Side-chain changes in a nanobody against an anti-sigma regulatory factor

The target is an anti-sigma regulatory factor (Ser/Thr protein kinase) from Nonomuraea.

Target sequence: MGLLKVDFDESCLVRTRHAVLACARAQGVTGERLGDFLSAVNECLVNAVEHGGGRGRLRLWREDGPEGGRLVCEIADDGDGIPVEVLKRESLPAASAPGGRGIWLMRRLSDEVVFLTGPAGTTVRIALKLPAQAGAARTR

Starting nanobody, numbered sequentially along its chain: QLQLVESGGGLVQAGGSMRLSCAASGTTFYNVQGWHRQAPGKQRELVAKINGKHTEYDDSVKGRFTISRDNTKNTVYLQMNSLKVEDTAVYYCAAVVLGKRTEEYWGQGTQVTVSS

This is the structural model for those sequences.
Amino acid sequence: MGLLKVDFDESCLVRTRHAVLACARAQGVTGERLGDFLSAVNECLVNAVEHGGGRGRLRLWREDGPEGGRLVCEIADDGDGIPVEVLKRESLPAASAPGGRGIWLMRRLSDEVVFLTGPAGTTVRIALKLPAQAGAARTR
Amino acid sequence: QLQLVESGGGLVQAGGSMRLSCAASGTTFYNVQGWHRQAPGKQRELVAKINGKHTEYDDSVKGRFTISRDNTKNTVYLQMNSLKVEDTAVYYCAAVVLGKRTEEYWGQGTQVTVSS
Repeated sequence: MGLLKVDFDESCLVRTRHAVLACARAQGVTGERLGDFLSAVNECLVNAVEHGGGRGRLRLWREDGPEGGRLVCEIADDGDGIPVEVLKRESLPAASAPGGRGIWLMRRLSDEVVFLTGPAGTTVRIALKLPAQAGAARTR
Repeated sequence: QLQLVESGGGLVQAGGSMRLSCAASGTTFYNVQGWHRQAPGKQRELVAKINGKHTEYDDSVKGRFTISRDNTKNTVYLQMNSLKVEDTAVYYCAAVVLGKRTEEYWGQGTQVTVSS
């Protein structure tokens, strides 16, 4: 179920985040999990603006499965990509290290994250697992 | 849970050609995929890898082997031309998922035997 599709640049960051927050809240996400998800999304947005050519595309959707739902956010840019060695680091980078702290936060604050990156740009997919819900009729 | 299944191996004469296939299922969201091989009594070695449009080859196969990807089939190919007896090995497909952790996934392997 598609919830949001946005083309963004630096001027839209606040508006884009607010839209993501509203959609996630409508899916029943609250409290610390909502804050963590939004923080992870914000790091993806900032990465696209700062390192991805200044603009990007965001999609947000819900996936349902036997273990419950997932809220999925995908942020894509057409920049130069993230060096693979930066993505292979799992520890908190030094404060002076370029490009790595946001990635560490994305990983720490998301239930799931995967990076697709190369010289034609980066797509980050993050997900938040939702609790299992009774059948679709109960969502009316 | 990425799963990789190799196919296309077998027996071929030196100088011949063969194409290996690696079909992926479970997810399409992985960065680096490649082929490794292991000859009897030797360590597994990288043959070729692909990440987007970028390819890399071991020096021993440059000019003879070509790695390619068909995104519509979620399949990676290794075209092997001008095969030599030294190319005899079990060929393994591998993929790297860059997620919360770097995760490697491997196929079962397919035997390639080059006879003189």

All structures and binding changes here are computer predictions, not laboratory measurements.

The first variant changes the nanobody's His54 to Arg in CDR2 and Gly99 to Thr in CDR3. Predicted affinity rises, and both mutations are kept. Thr99 preserves glycine's backbone hydrogen bond to the target's Arg107 and adds a side chain that rests against target Val114. Nearby, the binder's Thr102 gains contacts with target Lys88 and Glu90. Arg54 gives up histidine's contact with target Pro119 and finds no steady partner, so CDR3 seems the likelier source of the gain.

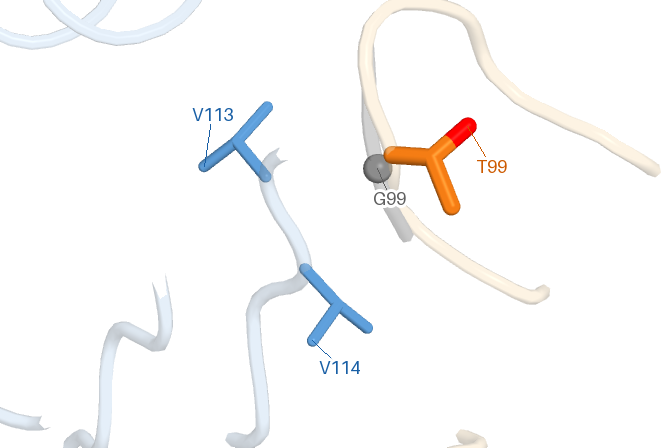
Gly99 to Thr beside target Val113 and Val114, with the old residue gray, the new one orange and the target's residues blue. The close-ups each come from a single predicted structure, whose polar contacts are dashed; the text goes by what most predictions agree on, which may be fewer bonds.

Next, Val32 to Phe is paired with Glu104 to Asp. This variant ranks better and becomes the best design so far. Glu104 only grazes the target's Lys88, whereas the shorter Asp104 forms a salt bridge with it, perhaps because its charge is better placed. Position 32, in CDR1, has no lasting target contact with either side chain. Elsewhere, the binder's Lys53 settles against target Asp80, while Thr99 loses its contact with target Val114.

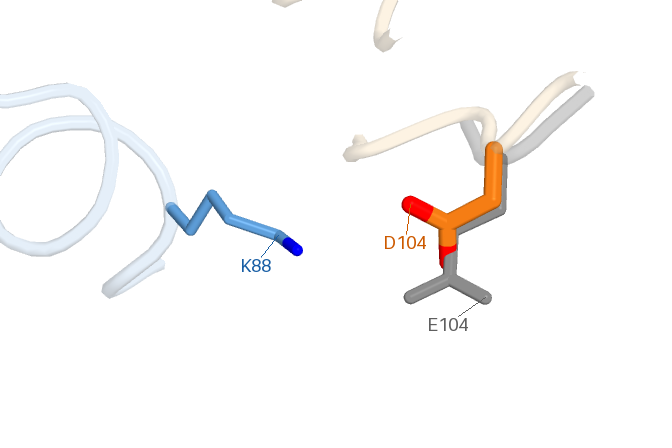
Glu104 to Asp beside the target's Lys88.

Changing Leu98 to Ile and Thr102 to Val, both in CDR3, leaves predicted affinity about the same, and neither is adopted. Ile98 retains leucine's contact with target Leu87 and its backbone pairing with target Phe115, but no longer lies against target Lys88. Val102, lacking a hydroxyl, loses the side-chain hydrogen bonds to the target's Lys88 and Glu90, yet touches both and keeps its backbone bond to Glu90.

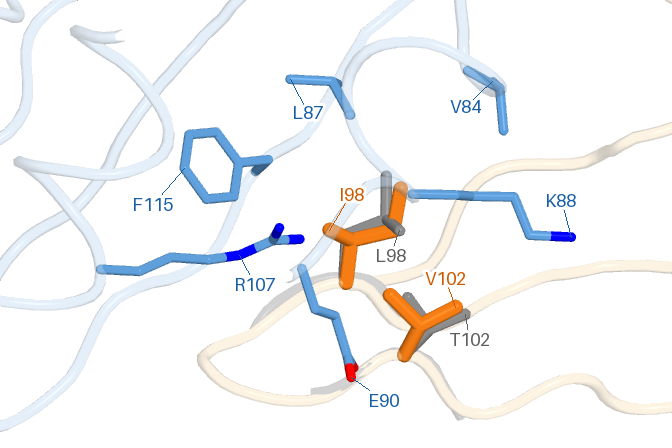
Leu98 to Ile and Thr102 to Val among target Leu87, Lys88, Glu90 and Phe115.

With Tyr30 to Trp and Asn31 to Gln in CDR1, predicted affinity falls sharply. Asn31 hydrogen-bonds to the target's backbone at Phe115 and Thr117, while the longer Gln31 holds only Thr117, suggesting that reach matters along this strand. Either ring at position 30 merely brushes target Leu116. Other contacts also disappear, including a salt bridge from the binder's Lys49 to target Glu85.

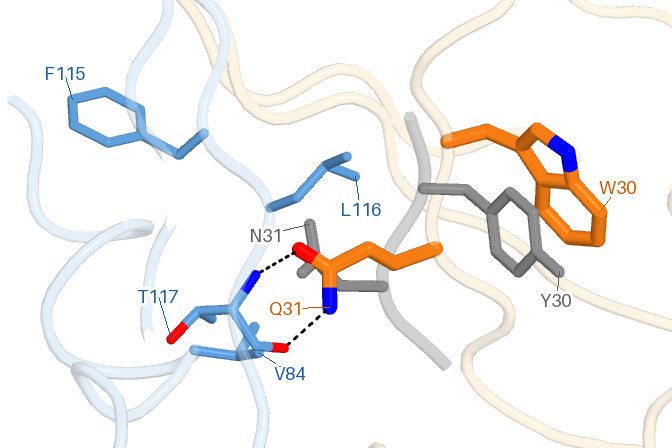
Tyr30 to Trp and Asn31 to Gln near target Phe115, Leu116 and Thr117.

A variant carrying Thr99 to Val and Arg101 to Gly ranks far worse. Beforehand, Thr99 bonds through its backbone to target Arg107, and Arg101 hardly reaches target Glu90. Afterward, the nanobody cannot be placed reliably, so there are no new contacts to read. Removing a hydroxyl and adding a flexible glycine may unsettle CDR3.

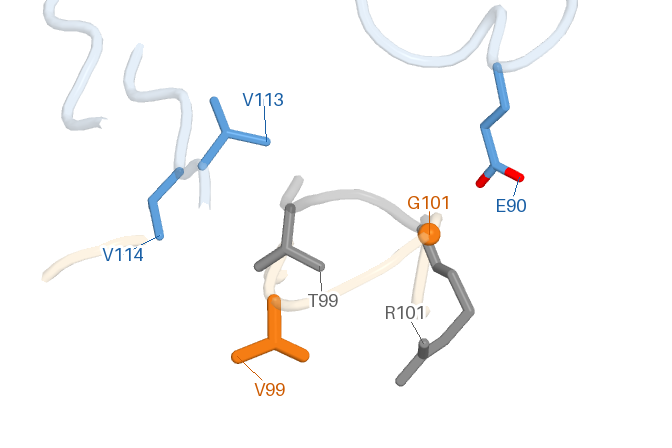
Thr99 to Val and Arg101 to Gly, laid onto the earlier design's pose near target Glu90, Val113 and Val114.

Leu98 to Ile returns, now with Arg101 to Glu, and predicted affinity falls. Ile98 keeps all of leucine's partners this time, and position 101 still only skims target Glu90, so the contacts do not explain the drop. One possibility is repulsion between the new carboxylate and that target glutamate.

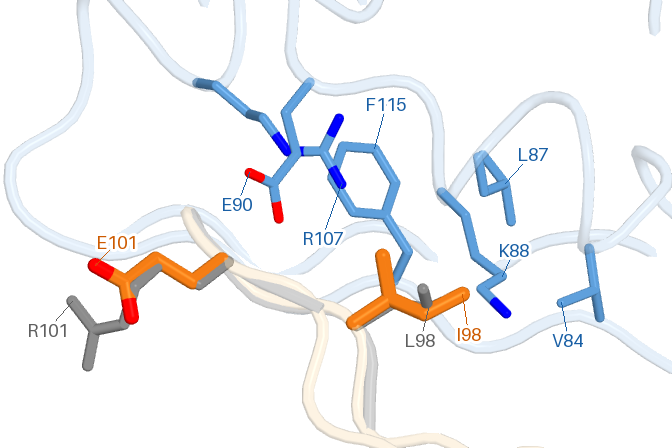
Leu98 to Ile and Arg101 to Glu with target Leu87, Lys88, Glu90 and Phe115.

Mutating Asn31 to Ser and Lys100 to Asn gives a variant that ranks worse. The short serine keeps the bond to target Thr117 but misses Phe115, as glutamine does. Lys100 donates hydrogen bonds to the target's backbone at Arg107 and Ser110, and Asn100 trades these for bonds to target Val113 and contact with target Glu112. Either mutation could be responsible.

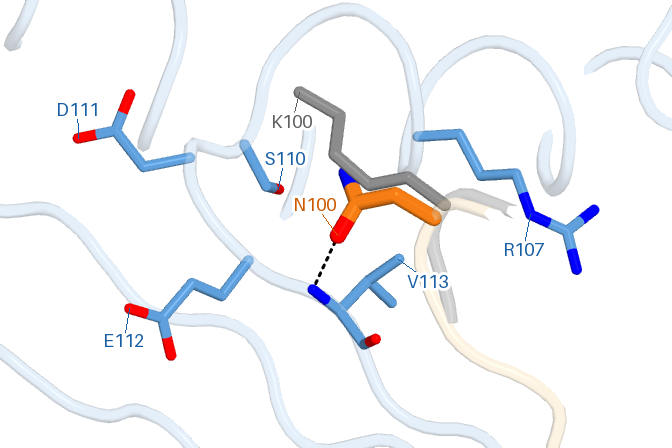
Lys100 to Asn beside target Arg107, Ser110, Glu112 and Val113.

Asn51 to Tyr comes together with Thr99 to Gly, and predicted affinity falls steeply. Asn51, in CDR2, sits against the target's Pro83 and hydrogen-bonds to its Glu85, but the variant has no dependable binding geometry to compare. Since the starting design docks with Gly99, suspicion falls more on the bulky tyrosine, although the glycine may contribute.

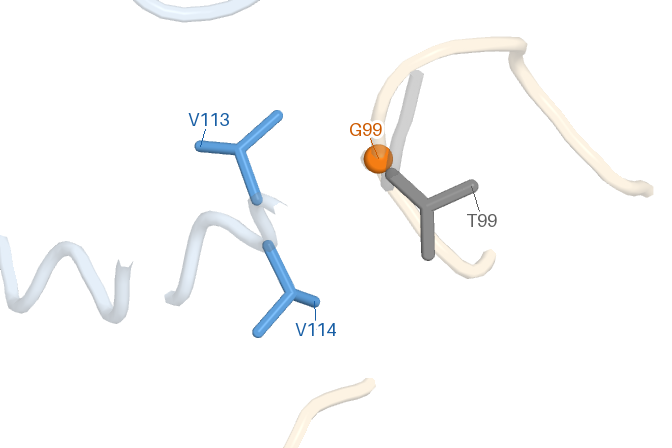
Thr99 to Gly next to target Val113 and Val114.

The combination of Phe29 to Ser and Lys53 to Trp ranks far worse, and its position on the target is uncertain. Phe29 had covered target Val114, Leu116 and Arg125, while Lys53 lay against target Pro119 and formed a salt bridge with target Asp80. Serine offers little nonpolar surface and tryptophan cannot supply the charge, so both are plausible costs.

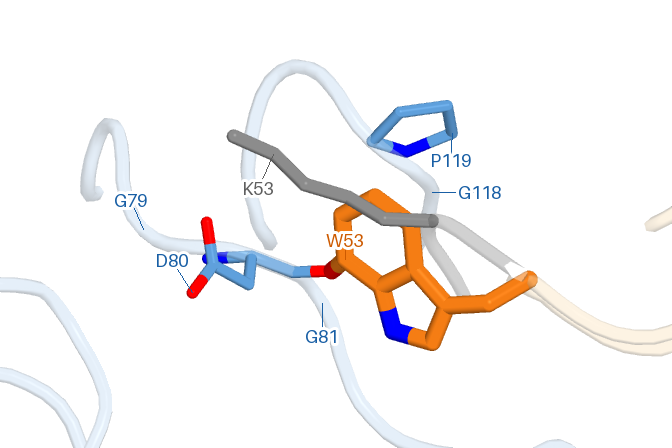
Lys53 to Trp by target Gly79, Asp80, Gly81, Gly118 and Pro119.

When Val96 to Met joins Thr99 to Trp, predicted affinity falls a long way. Val96 only lightly touches target Val84 and Lys88, and Thr99 engages target Arg107 through its backbone. No trustworthy complex emerges with the larger side chains, which might crowd CDR3 where it meets the target.

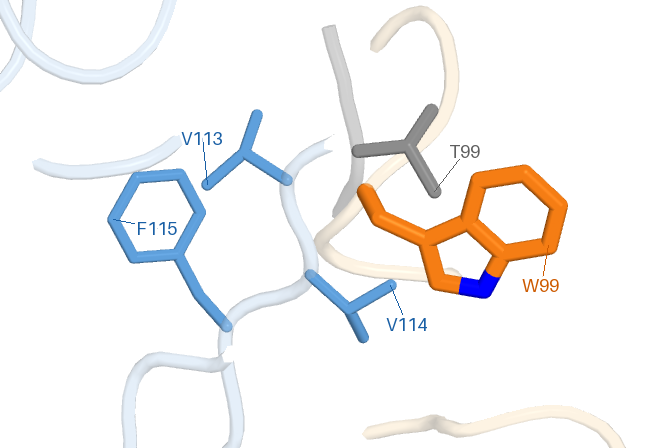
Thr99 to Trp, overlaid on the earlier design's pose beside target Val113, Val114 and Phe115.

Thr99 to Met with Lys100 to Trp ranks far worse, with no clear docking arrangement. Lys100 normally runs along target Val113 and offers its amino group to backbone oxygens at target Arg107 and Ser110. A rigid indole ring is unlikely to do the same, though its effect cannot be separated from the methionine's.

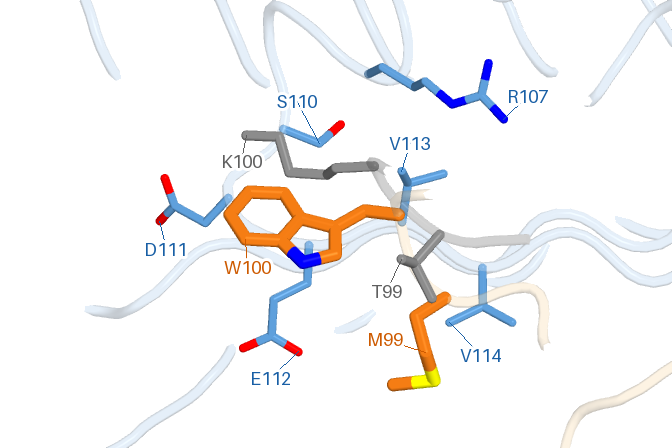
Thr99 to Met and Lys100 to Trp, laid onto the earlier design's pose near target Arg107, Ser110, Val113 and Val114.

Another variant makes the mutations Thr99 to Val and Lys100 to Arg. Predicted affinity falls heavily, and the structure is too uncertain to show whether the bonds to target Arg107 and Ser110 survive. Valine matches threonine's shape and arginine matches lysine's charge, so resemblance apparently is not enough at one or both positions.

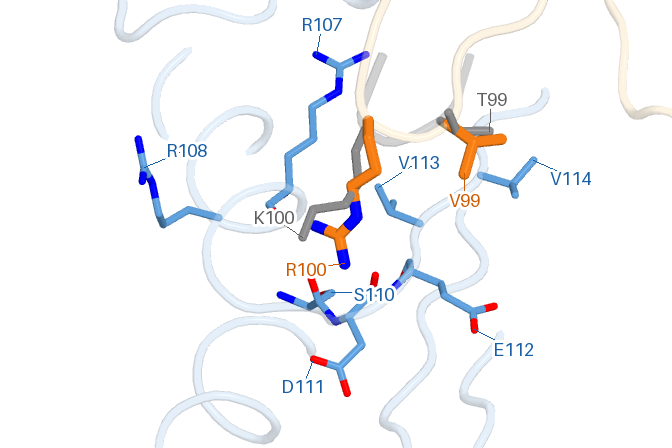
Thr99 to Val and Lys100 to Arg, overlaid on the earlier design's pose by target Arg107, Ser110, Asp111 and Val113.

With Gln33 to Tyr and Asn51 to Met, the design ranks far worse and has no reliable placement. Gln33 had been at the fringe of target Val84 and Lys88, and Asn51 bonded to target Glu85. Methionine cannot donate that hydrogen bond, and larger, less polar residues may fit poorly against this charged helix.

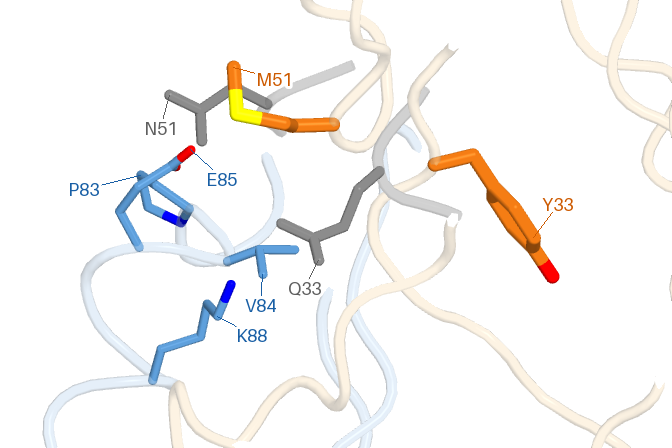
Gln33 to Tyr and Asn51 to Met, laid onto the earlier design's pose with target Pro83, Val84, Glu85 and Lys88.

Pairing Leu98 to Pro with Thr99 to Val brings a large fall in predicted affinity. The complex is not confidently modelled, but chemistry suggests a reason. Leu98 nestles against the target's Leu87, Lys88 and Phe115 and pairs with the Phe115 backbone, whereas proline has less reach and no backbone NH. Valine at 99, seen only in variants that fare badly, may share the blame.

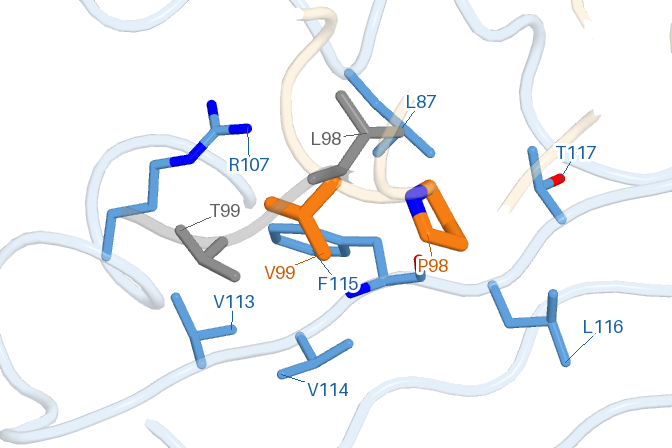
Leu98 to Pro and Thr99 to Val, overlaid on the earlier design's pose near target Leu87, Arg107, Val114 and Phe115.

Phe29 to Val is combined with Arg101 to Lys, and predicted affinity rises, making this the best design so far. Val29 keeps the contact with target Val114 but gives up target Leu116 and Arg125. Lys101, like arginine, stays positive and scarcely meets target Glu90. These contacts do not explain the gain, although the binder's Asn51 adds a hydrogen bond to the backbone of target Val84. That bond also appears in variants that rank worse, so it is not sufficient alone.

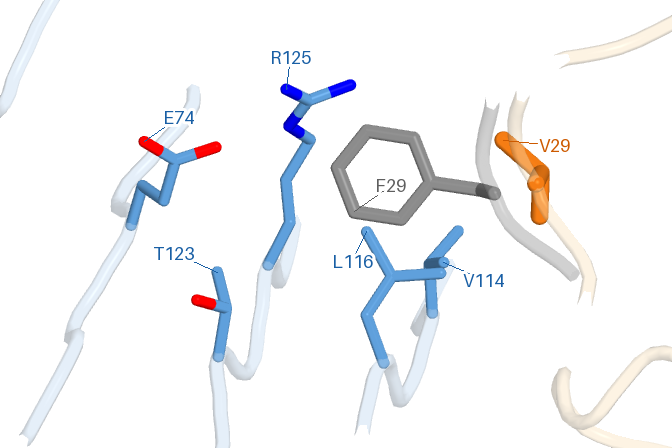
Phe29 to Val beside target Val114, Leu116, Thr123 and Arg125.

Built on that design, a variant with Gln33 to Glu and Leu98 to Val ranks far worse. Glu33 stays against target Val84 and adds a salt bridge to target Lys88. The shorter Val98 keeps target Leu87 and Phe115 but loses Lys88. The binder's Thr102 swaps its bond to that lysine's backbone for one to target Arg107, and Lys100 slips off target Val113. A shifted CDR3 may cost more than the salt bridge returns.

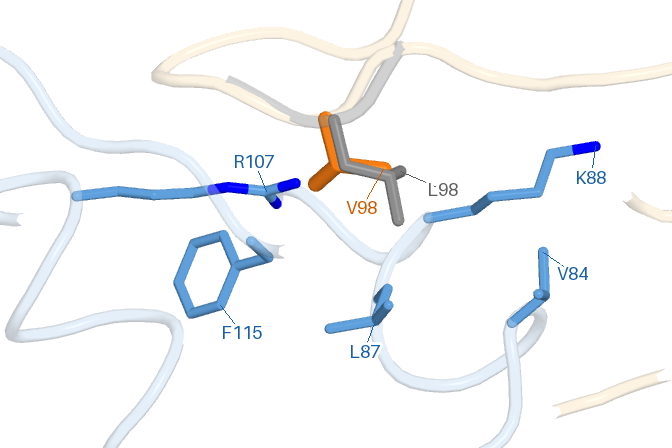
Leu98 to Val among target Val84, Leu87, Lys88, Arg107 and Phe115.

The best design overall carries Phe29 to Val, Val32 to Phe, His54 to Arg, Gly99 to Thr, Arg101 to Lys and Glu104 to Asp. It ranks far better than the start, and its interface is predicted with moderate confidence.

Final sequence: QLQLVESGGGLVQAGGSMRLSCAASGTTVYNFQGWHRQAPGKQRELVAKINGKRTEYDDSVKGRFTISRDNTKNTVYLQMNSLKVEDTAVYYCAAVVLTKKTEDYWGQGTQVTVSS

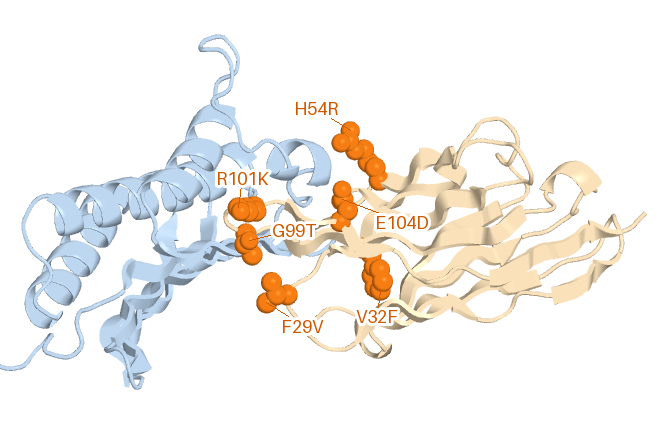
The whole final complex, with the target pale blue, the binder pale orange and side chains that differ from the start as orange spheres.

The predictions favor a binder that hydrogen-bonds to this target's exposed backbone and complements the charges around it, though paired mutations make each position's preference an inference. Asn31 appears to have the length to reach both Phe115 and Thr117 on the target's strand. In CDR3, the favored residues are leucine or perhaps isoleucine at 98, against target Leu87 and Phe115, threonine at 99, and lysine at 100, reaching the target's backbone at Arg107 and Ser110.

Around that core, the predictions favor a small polar Asn51 by target Glu85, a positive Lys53 by target Asp80 and a short acidic Asp104 by target Lys88. There seems to be more freedom at 29, where a small hydrophobic residue suffices, at 102, which accepts threonine or valine, and at 101, which accepts lysine or arginine. The changes to avoid are those that accompany falls in predicted affinity: added bulk at 33, 51, 53 or 96, any replacement of Asn31, Thr99 or Lys100, proline or valine at 98, and a negative charge at 33 or 101.